Side-chain replacements in a nanobody designed against RelE

The target was the translation repressor RelE from Phyllobacteriaceae.

Target sequence: MSWRVEFTLRAKKDIERLSTKDQRRILEFLSGRVSAHPDPKVLAKRLTATKEEAWRFRVGDYRIIVQFWDSRLVVLVVEIGNRREVYR

Starting nanobody, numbered sequentially along the chain: QVQLVESGGGLVQPGGSLRLSCAASGSITGFSRMGWYRQAPGKQRELVAHINGDGSTKYADSVKGRFTISRDNAKNTVYLQMNSLKPEDTAVYYCNERGEVRLLDGTTVELDVRSWGQGTQVTVSS

Predicted starting complex, target first:
Amino acid sequence: MSWRVEFTLRAKKDIERLSTKDQRRILEFLSGRVSAHPDPKVLAKRLTATKEEAWRFRVGDYRIIVQFWDSRLVVLVVEIGNRREVYR
Amino acid sequence: QVQLVESGGGLVQPGGSLRLSCAASGSITGFSRMGWYRQAPGKQRELVAHINGDGSTKYADSVKGRFTISRDNAKNTVYLQMNSLKPEDTAVYYCNERGEVRLLDGTTVELDVRSWGQGTQVTVSS
Repeated sequence: MSWRVEFTLRAKKDIERLSTKDQRRILEFLSGRVSAHPDPKVLAKRLTATKEEAWRFRVGDYRIIVQFWDSRLVVLVVEIGNRREVYR
Repeated sequence: QVQLVESGGGLVQPGGSLRLSCAASGSITGFSRMGWYRQAPGKQRELVAHINGDGSTKYADSVKGRFTISRDNAKNTVYLQMNSLKPEDTAVYYCNERGEVRLLDGTTVELDVRSWGQGTQVTVSS
């Protein structure tokens, strides 16, 4: 069983701003650890106090905010941000 | 950083065939779009073919039916089989790698080029 990884337009813009090294690191994590994992939620932390259920992976200095669409086996990447930067 | 090394170029007569290889120093993932480009003297570099992480392909109109791109992820290698070669195929052929992401609408979009190879010369001449 494998999960397909898809991106929102926001997440696409977020990853485009990163160096190609960091893009590769994040994409290798998503394809190698998350997509192939039978239950990728075990690798993530659930975030509270959001309108929609959201989860977080950490890869190096980055946090990756996702949603799991269980019936479609999709991991939707919603946002990618630097853990040390101030969010708005 | 993934380094790419092309090989398999050479001199061939019109109607002949060549197989180009592009060896990558690191893993080629399902999020890697691999491509072959070519540049003839005095011209801009142009796409020849690319292959997405899911195996789908795209070809320039000038090579459709004659060229085939393929990938072997276990060997971290991408190939370009070139058949029925013509003098206008003469160029330096380059391999590249770039990231790609799949959007919710099912389309894939390319990211910036991560690396280019140094190129291999293909010359089609009688």

All structures and binding effects described here were computed predictions, not measurements.

The first mutant, valine 101 to alanine in the nanobody's CDR3, was likely a major setback. Val101 had rested against target Phe7, and with alanine no reliable complex was predicted. The smaller side chain presumably left this aromatic ring poorly covered. The starting design was retained.

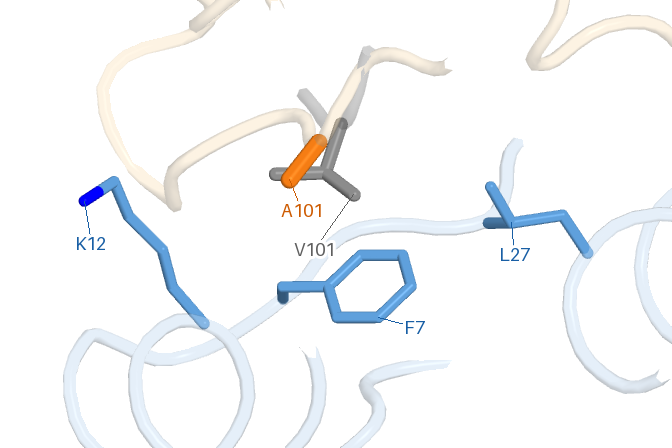
Valine 101 to alanine near target Phe7, Lys12 and Leu27, with the old side chain gray, the new one orange and target residues blue. Only one of the repeated predictions is pictured each time, with dashes for its possible hydrogen bonds; the discussion ignores those that don't recur across predictions.

With phenylalanine 31 to leucine in CDR1 and arginine 102 to aspartate in CDR3, predicted binding became much worse. Phe31 had contacted target Val5, Leu27, Leu30 and Ser31, while Arg102 had formed a salt bridge with target Glu6. The mutant had no dependable pose and was dropped. Either the lost ring or an acid facing Glu6 could have been responsible.

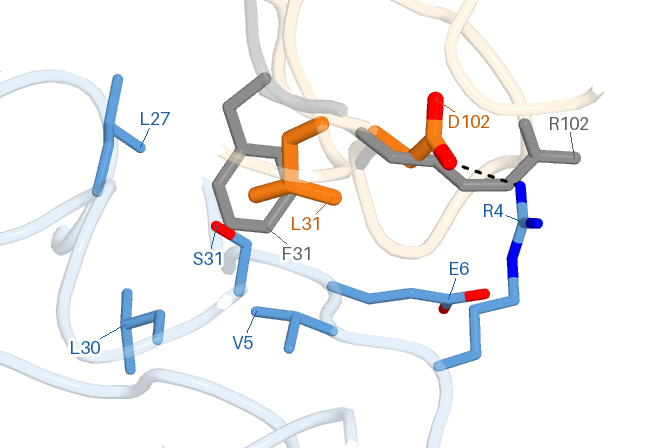
Phenylalanine 31 to leucine and arginine 102 to aspartate near target Val5, Glu6, Leu27 and Leu30.

The effect of valine 109 to serine and valine 113 to isoleucine, both in CDR3, was to boost predicted binding. Ser109 kept the contact with target Lys12 and added a hydrogen bond to it. Val113 had only grazed target Thr20, whereas the longer isoleucine reached target Gln23 and Arg24. Binder Arg114 also no longer sat close to the like-charged Arg24. The contributions could not be separated, and the pair became the best design so far.

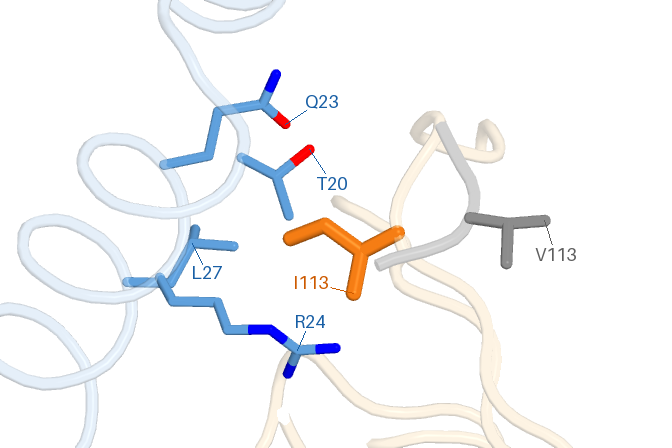
Valine 113 to isoleucine near target Thr20, Gln23 and Arg24.

The mutant combining phenylalanine 31 to arginine with isoleucine 113 to phenylalanine was expected to lose affinity and was set aside. Arg31 touched only target Ser31, abandoning a largely nonpolar patch that probably suited a charge poorly. Phe113 gained target Leu27, but binder Ser109 lost its hydrogen bond.

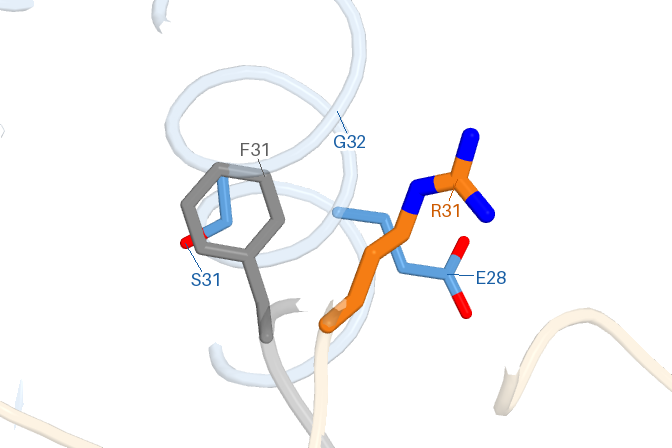
Phenylalanine 31 to arginine near target Glu28 and Ser31, with the old binder laid onto the new pose.

Modelling suggested that arginine 102 to asparagine severely hindered recognition, so arginine stayed. Asn102 kept the backbone hydrogen bond to target Phe7 but lost the salt bridge and the packing against target Arg4 and Glu6. Binder Phe31 also lost contact with Phe7. A short polar side chain may have fitted poorly beside this target strand.

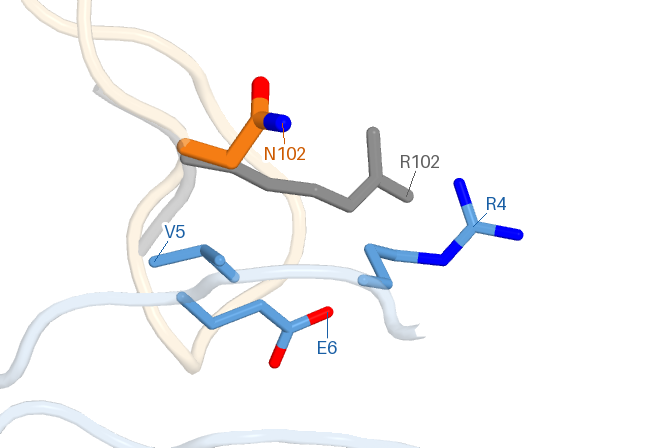
Arginine 102 to asparagine near target Arg4, Val5 and Glu6.

Isoleucine 113 to tyrosine with serine 115 to glycine, in CDR3, was likely a setback and was not kept. Tyr113 added target Thr20 to the existing contacts, while Gly115 gave up a marginal contact with target Arg24. The hydrogen bond from binder Ser109 disappeared again, possibly because the bulky ring or the flexible glycine shifted the loop.

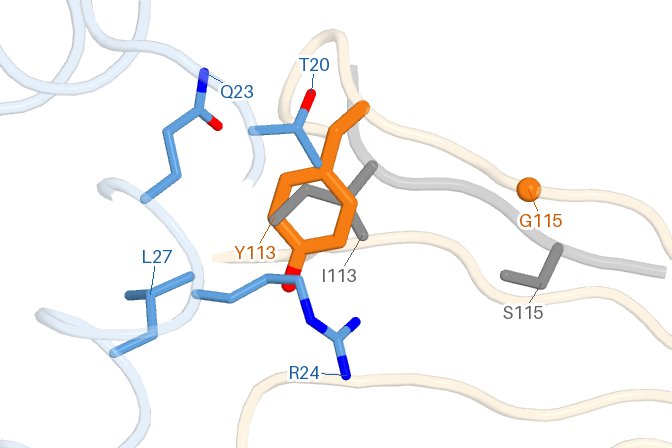
Isoleucine 113 to tyrosine and serine 115 to glycine near target Thr20, Gln23 and Arg24.

With leucine 104 to valine in CDR3, predicted binding stayed about where it was. Valine preserved the backbone hydrogen bond to target Phe7 and the packing against target Leu76, and also touched target Trp69. A smaller nonpolar residue seemed sufficient, but leucine was retained.

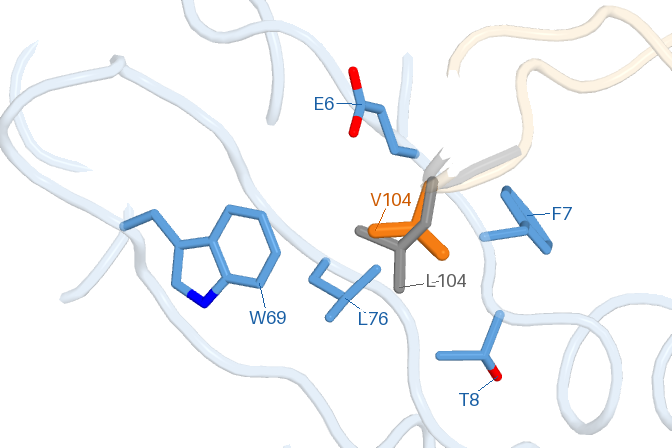
Leucine 104 to valine near target Phe7, Trp69 and Leu76.

Together, leucine 103 to phenylalanine in CDR3 and isoleucine 113 to arginine sharply reduced predicted binding and were discarded. Phe103 added target Thr8 to leucine's contacts with target Phe7 and Lys12. Arg113 lost target Arg24, and both the salt bridge from binder Glu97 to Arg24 and the backbone bond from binder Leu104 disappeared. Repulsion between the arginines was a plausible but untested cause.

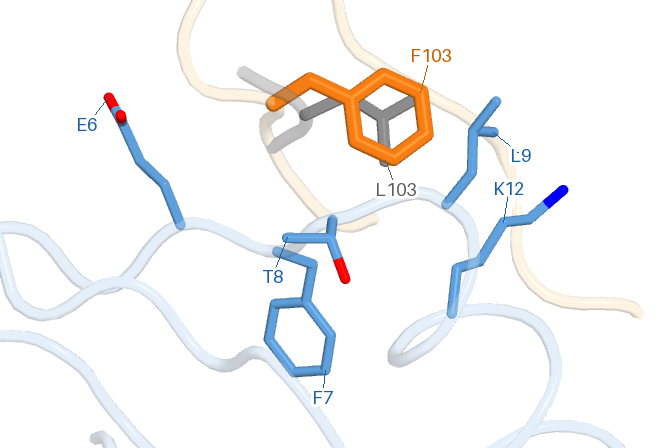
Leucine 103 to phenylalanine near target Phe7, Thr8 and Lys12.

The mutant with glycine 99 to leucine and glutamate 110 to proline, both in CDR3, was expected to gain affinity. Gly99 had made no consistent contact, whereas leucine lay against target Arg24, and binder Ile113 shifted from Arg24 to target Thr20. Pro110, like the glutamate, only brushed target Lys12 and Glu16. Added packing, a stiffer loop or removal of an acid near Glu16 might each have helped. This became the best design so far.

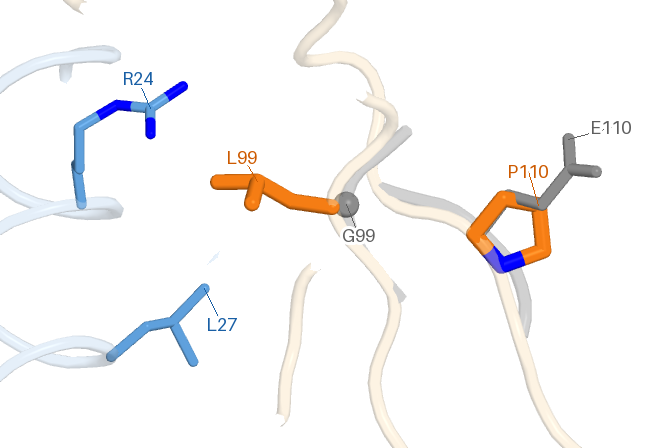
Glycine 99 to leucine and glutamate 110 to proline, shown with target Arg24 and Leu27.

Modelling indicated that leucine 99 to glutamate with leucine 111 to glutamate, in CDR3, greatly hindered recognition. The leucines had lain against target Arg24 and Lys12, respectively, and no credible complex remained without them. Despite those basic neighbours, nonpolar packing apparently mattered more than opposite charge at one or both sites. The leucines stayed.

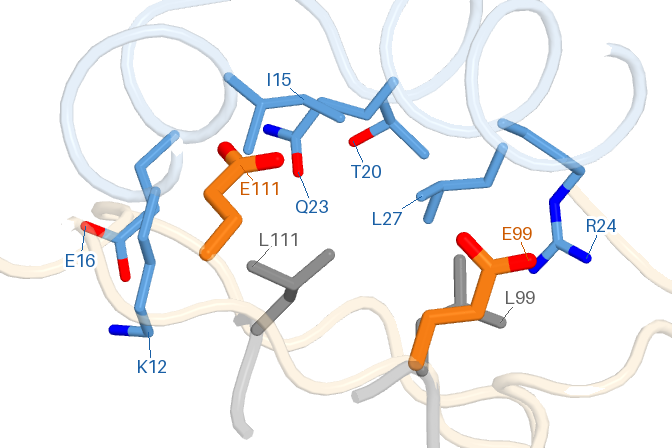
Leucines 99 and 111 to glutamate near target Lys12, Ile15 and Arg24, with the mutant laid onto the earlier design's pose.

Threonine 29 to serine with glycine 30 to alanine, in CDR1, was likely neutral and was not adopted. Ser29 lost threonine's packing against target Glu28 and only skimmed target Ser31, while Ala30 lost glycine's faint contact with Ser31. These contacts appeared to contribute little.

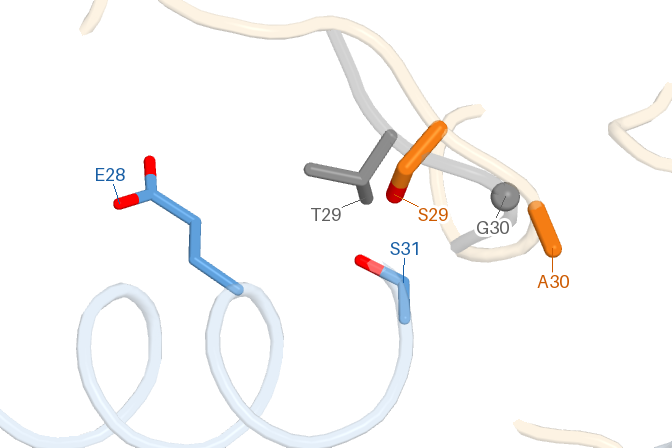
Threonine 29 to serine and glycine 30 to alanine near target Glu28 and Ser31.

When leucine 104 to valine was repeated on the newer design, predicted binding again barely changed. Both residues bonded to the backbone of target Phe7 and contacted target Trp69 and Leu76. Binder Leu103 lost target Leu9 at no evident cost, and the design was left unchanged.

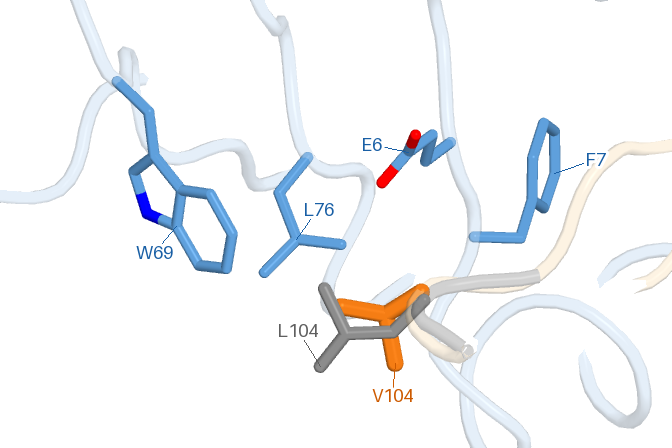
Leucine 104 to valine near target Glu6, Phe7, Trp69 and Leu76.

Replacement of phenylalanine 31 with tyrosine strongly reduced predicted binding. Tyr31 still touched target Leu27, Leu30 and Ser31 but no longer reached target Val5 or Phe7. The added hydroxyl probably kept the ring from settling into this nonpolar site, and phenylalanine was retained.

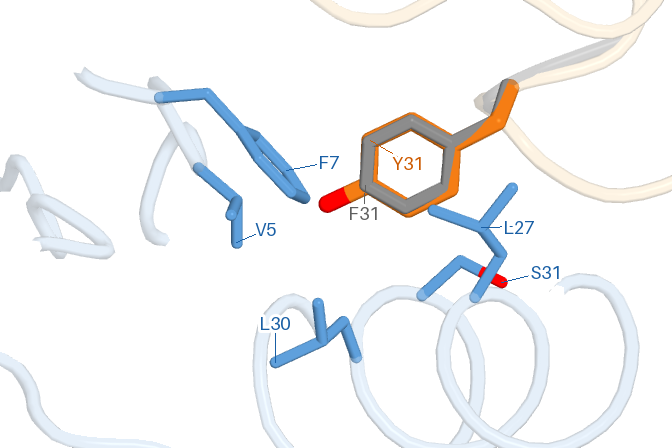
Phenylalanine 31 to tyrosine near target Val5, Phe7, Leu27 and Leu30.

The mutant with glutamate 97 to phenylalanine in CDR3 and arginine 102 to asparagine was expected to lose much of its affinity and was dropped. Phe97 made no steady contact in place of the salt bridge to target Arg24, and Asn102 again kept only its backbone bond to target Phe7. Because asparagine alone had been damaging, the cost of losing Glu97 remained uncertain.

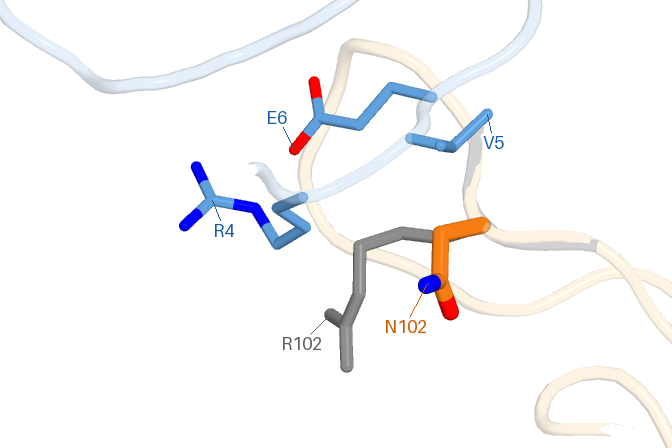
Arginine 102 to asparagine beside target Arg4, Val5 and Glu6.

Modelling suggested that glycine 30 to isoleucine enhanced recognition. Glycine had scarcely reached target Ser31, whereas Ile30 packed against target Val5 and Ser31 and formed a backbone hydrogen bond to the latter. The branched side chain apparently extended the nonpolar patch beside binder Phe31, which alanine had been too short to do. This became the best design so far.

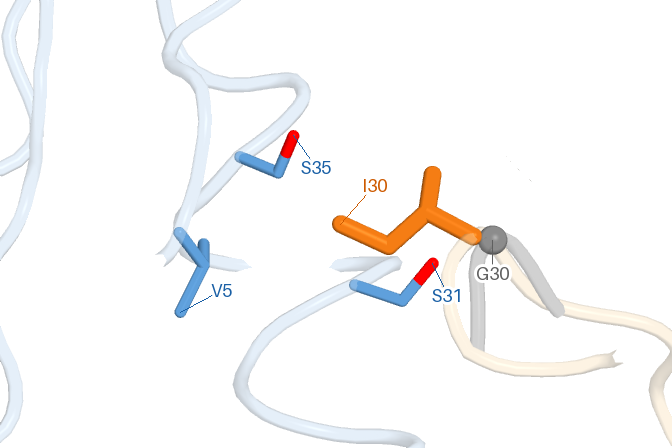
Glycine 30 to isoleucine near target Val5, Ser31 and Ser35.

Leucine 104 to threonine with serine 115 to alanine likely made little difference and was not carried forward. Thr104 kept the backbone bond to target Phe7 and the contact with target Leu76, and added target Thr8. Ala115, like serine, hardly touched target Arg24. Both positions seemed tolerant of modest changes in polarity.

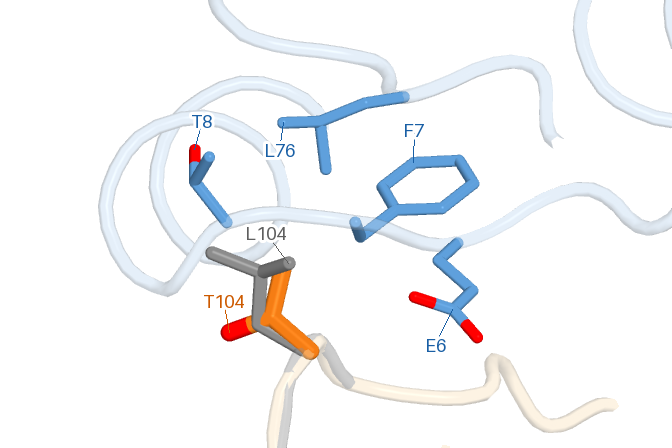
Leucine 104 to threonine near target Phe7, Thr8 and Leu76.

With leucine 103 to tyrosine, predicted binding remained about the same, and leucine stayed. Tyr103 added target Thr8 and Leu9 to the contacts with target Phe7 and Lys12, and the backbone of binder Pro110 gained a hydrogen bond to Lys12. Binder Leu104 lost its backbone bond, however, and binder Arg102 and Ser109 lost some packing. The gains and losses may have cancelled.

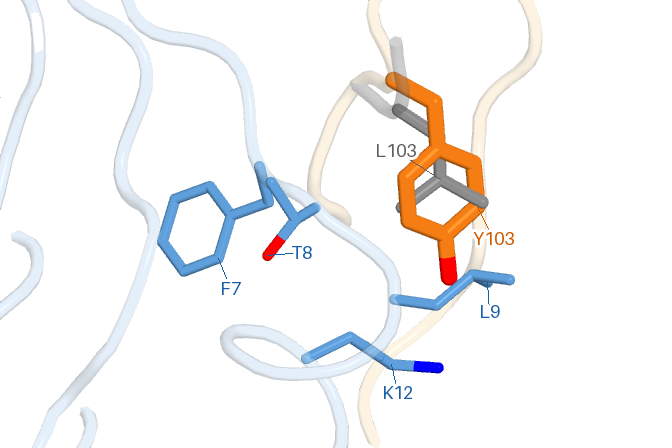
Leucine 103 to tyrosine near target Phe7, Thr8, Leu9 and Lys12.

Phenylalanine 31 to tyrosine with serine 115 to asparagine greatly reduced predicted binding and was discarded. Tyr31 lost target Val5, Phe7 and Leu30, and binder Ser27, Thr29 and Ile30 also lost contacts. Asn115 remained marginal to target Arg24. Given its earlier effect alone, tyrosine was the probable cause.

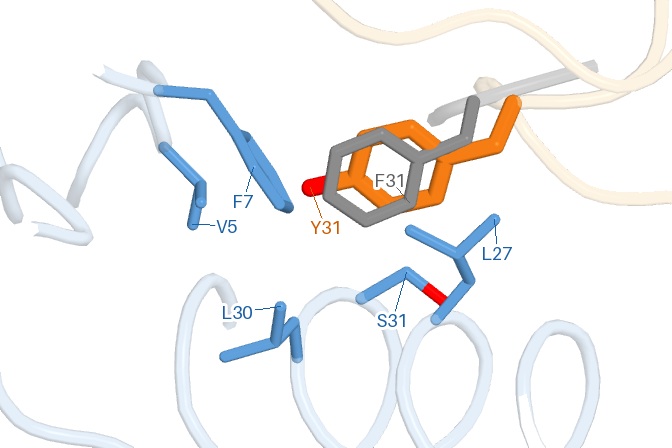
Phenylalanine 31 to tyrosine near target Val5, Phe7, Leu30 and Ser31.

The arginine 102 to glutamine mutant was expected to keep roughly the same affinity and was not adopted. Gln102 held the backbone bond to target Phe7 but lost the salt bridge to target Glu6, the packing against Glu6 and target Arg4, and the repulsion from Arg4. The salt bridge therefore seemed dispensable. Asparagine had lost the same contacts, so these did not explain the difference, although side-chain length might have.

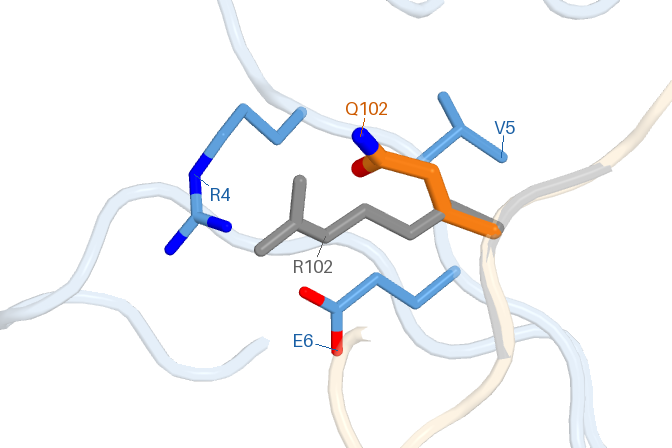
Arginine 102 to glutamine near target Arg4, Val5 and Glu6.

The best design overall carried glycine 30 to isoleucine, glycine 99 to leucine, valine 109 to serine, glutamate 110 to proline and valine 113 to isoleucine. It had a confidently modelled interface and was predicted to bind far better than the starting nanobody.

Final sequence: QVQLVESGGGLVQPGGSLRLSCAASGSITIFSRMGWYRQAPGKQRELVAHINGDGSTKYADSVKGRFTISRDNAKNTVYLQMNSLKPEDTAVYYCNERLEVRLLDGTTSPLDIRSWGQGTQVTVSS

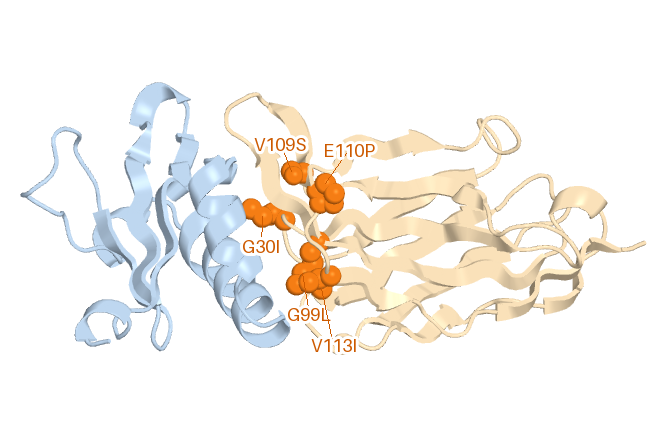
The final complex, with the target pale blue, the binder pale orange and side chains that differ from the start as orange spheres.

Overall, the predictions favored nonpolar coverage of the target surface around Val5, Phe7, Leu27 and Leu30, supplied by binder Ile30, Phe31 and Val101. Binder residues 102 and 104 made backbone bonds to target Phe7, with arginine or glutamine suiting the former and leucine, valine or threonine the latter. Leucine or tyrosine served at binder position 103. Along the target helices, the favored arrangement placed binder Glu97 and Leu99 against Arg24, Ser109 and Leu111 against Lys12, and Ile113 against Thr20 and Gln23, although these were only varied in pairs.

The predictions argued most clearly against tyrosine at binder position 31, alanine at 101 and asparagine at 102. Evidence from paired replacements also disfavored leucine or arginine at 31, aspartate at 102, acids at both 99 and 111, and aromatic or basic residues at 113.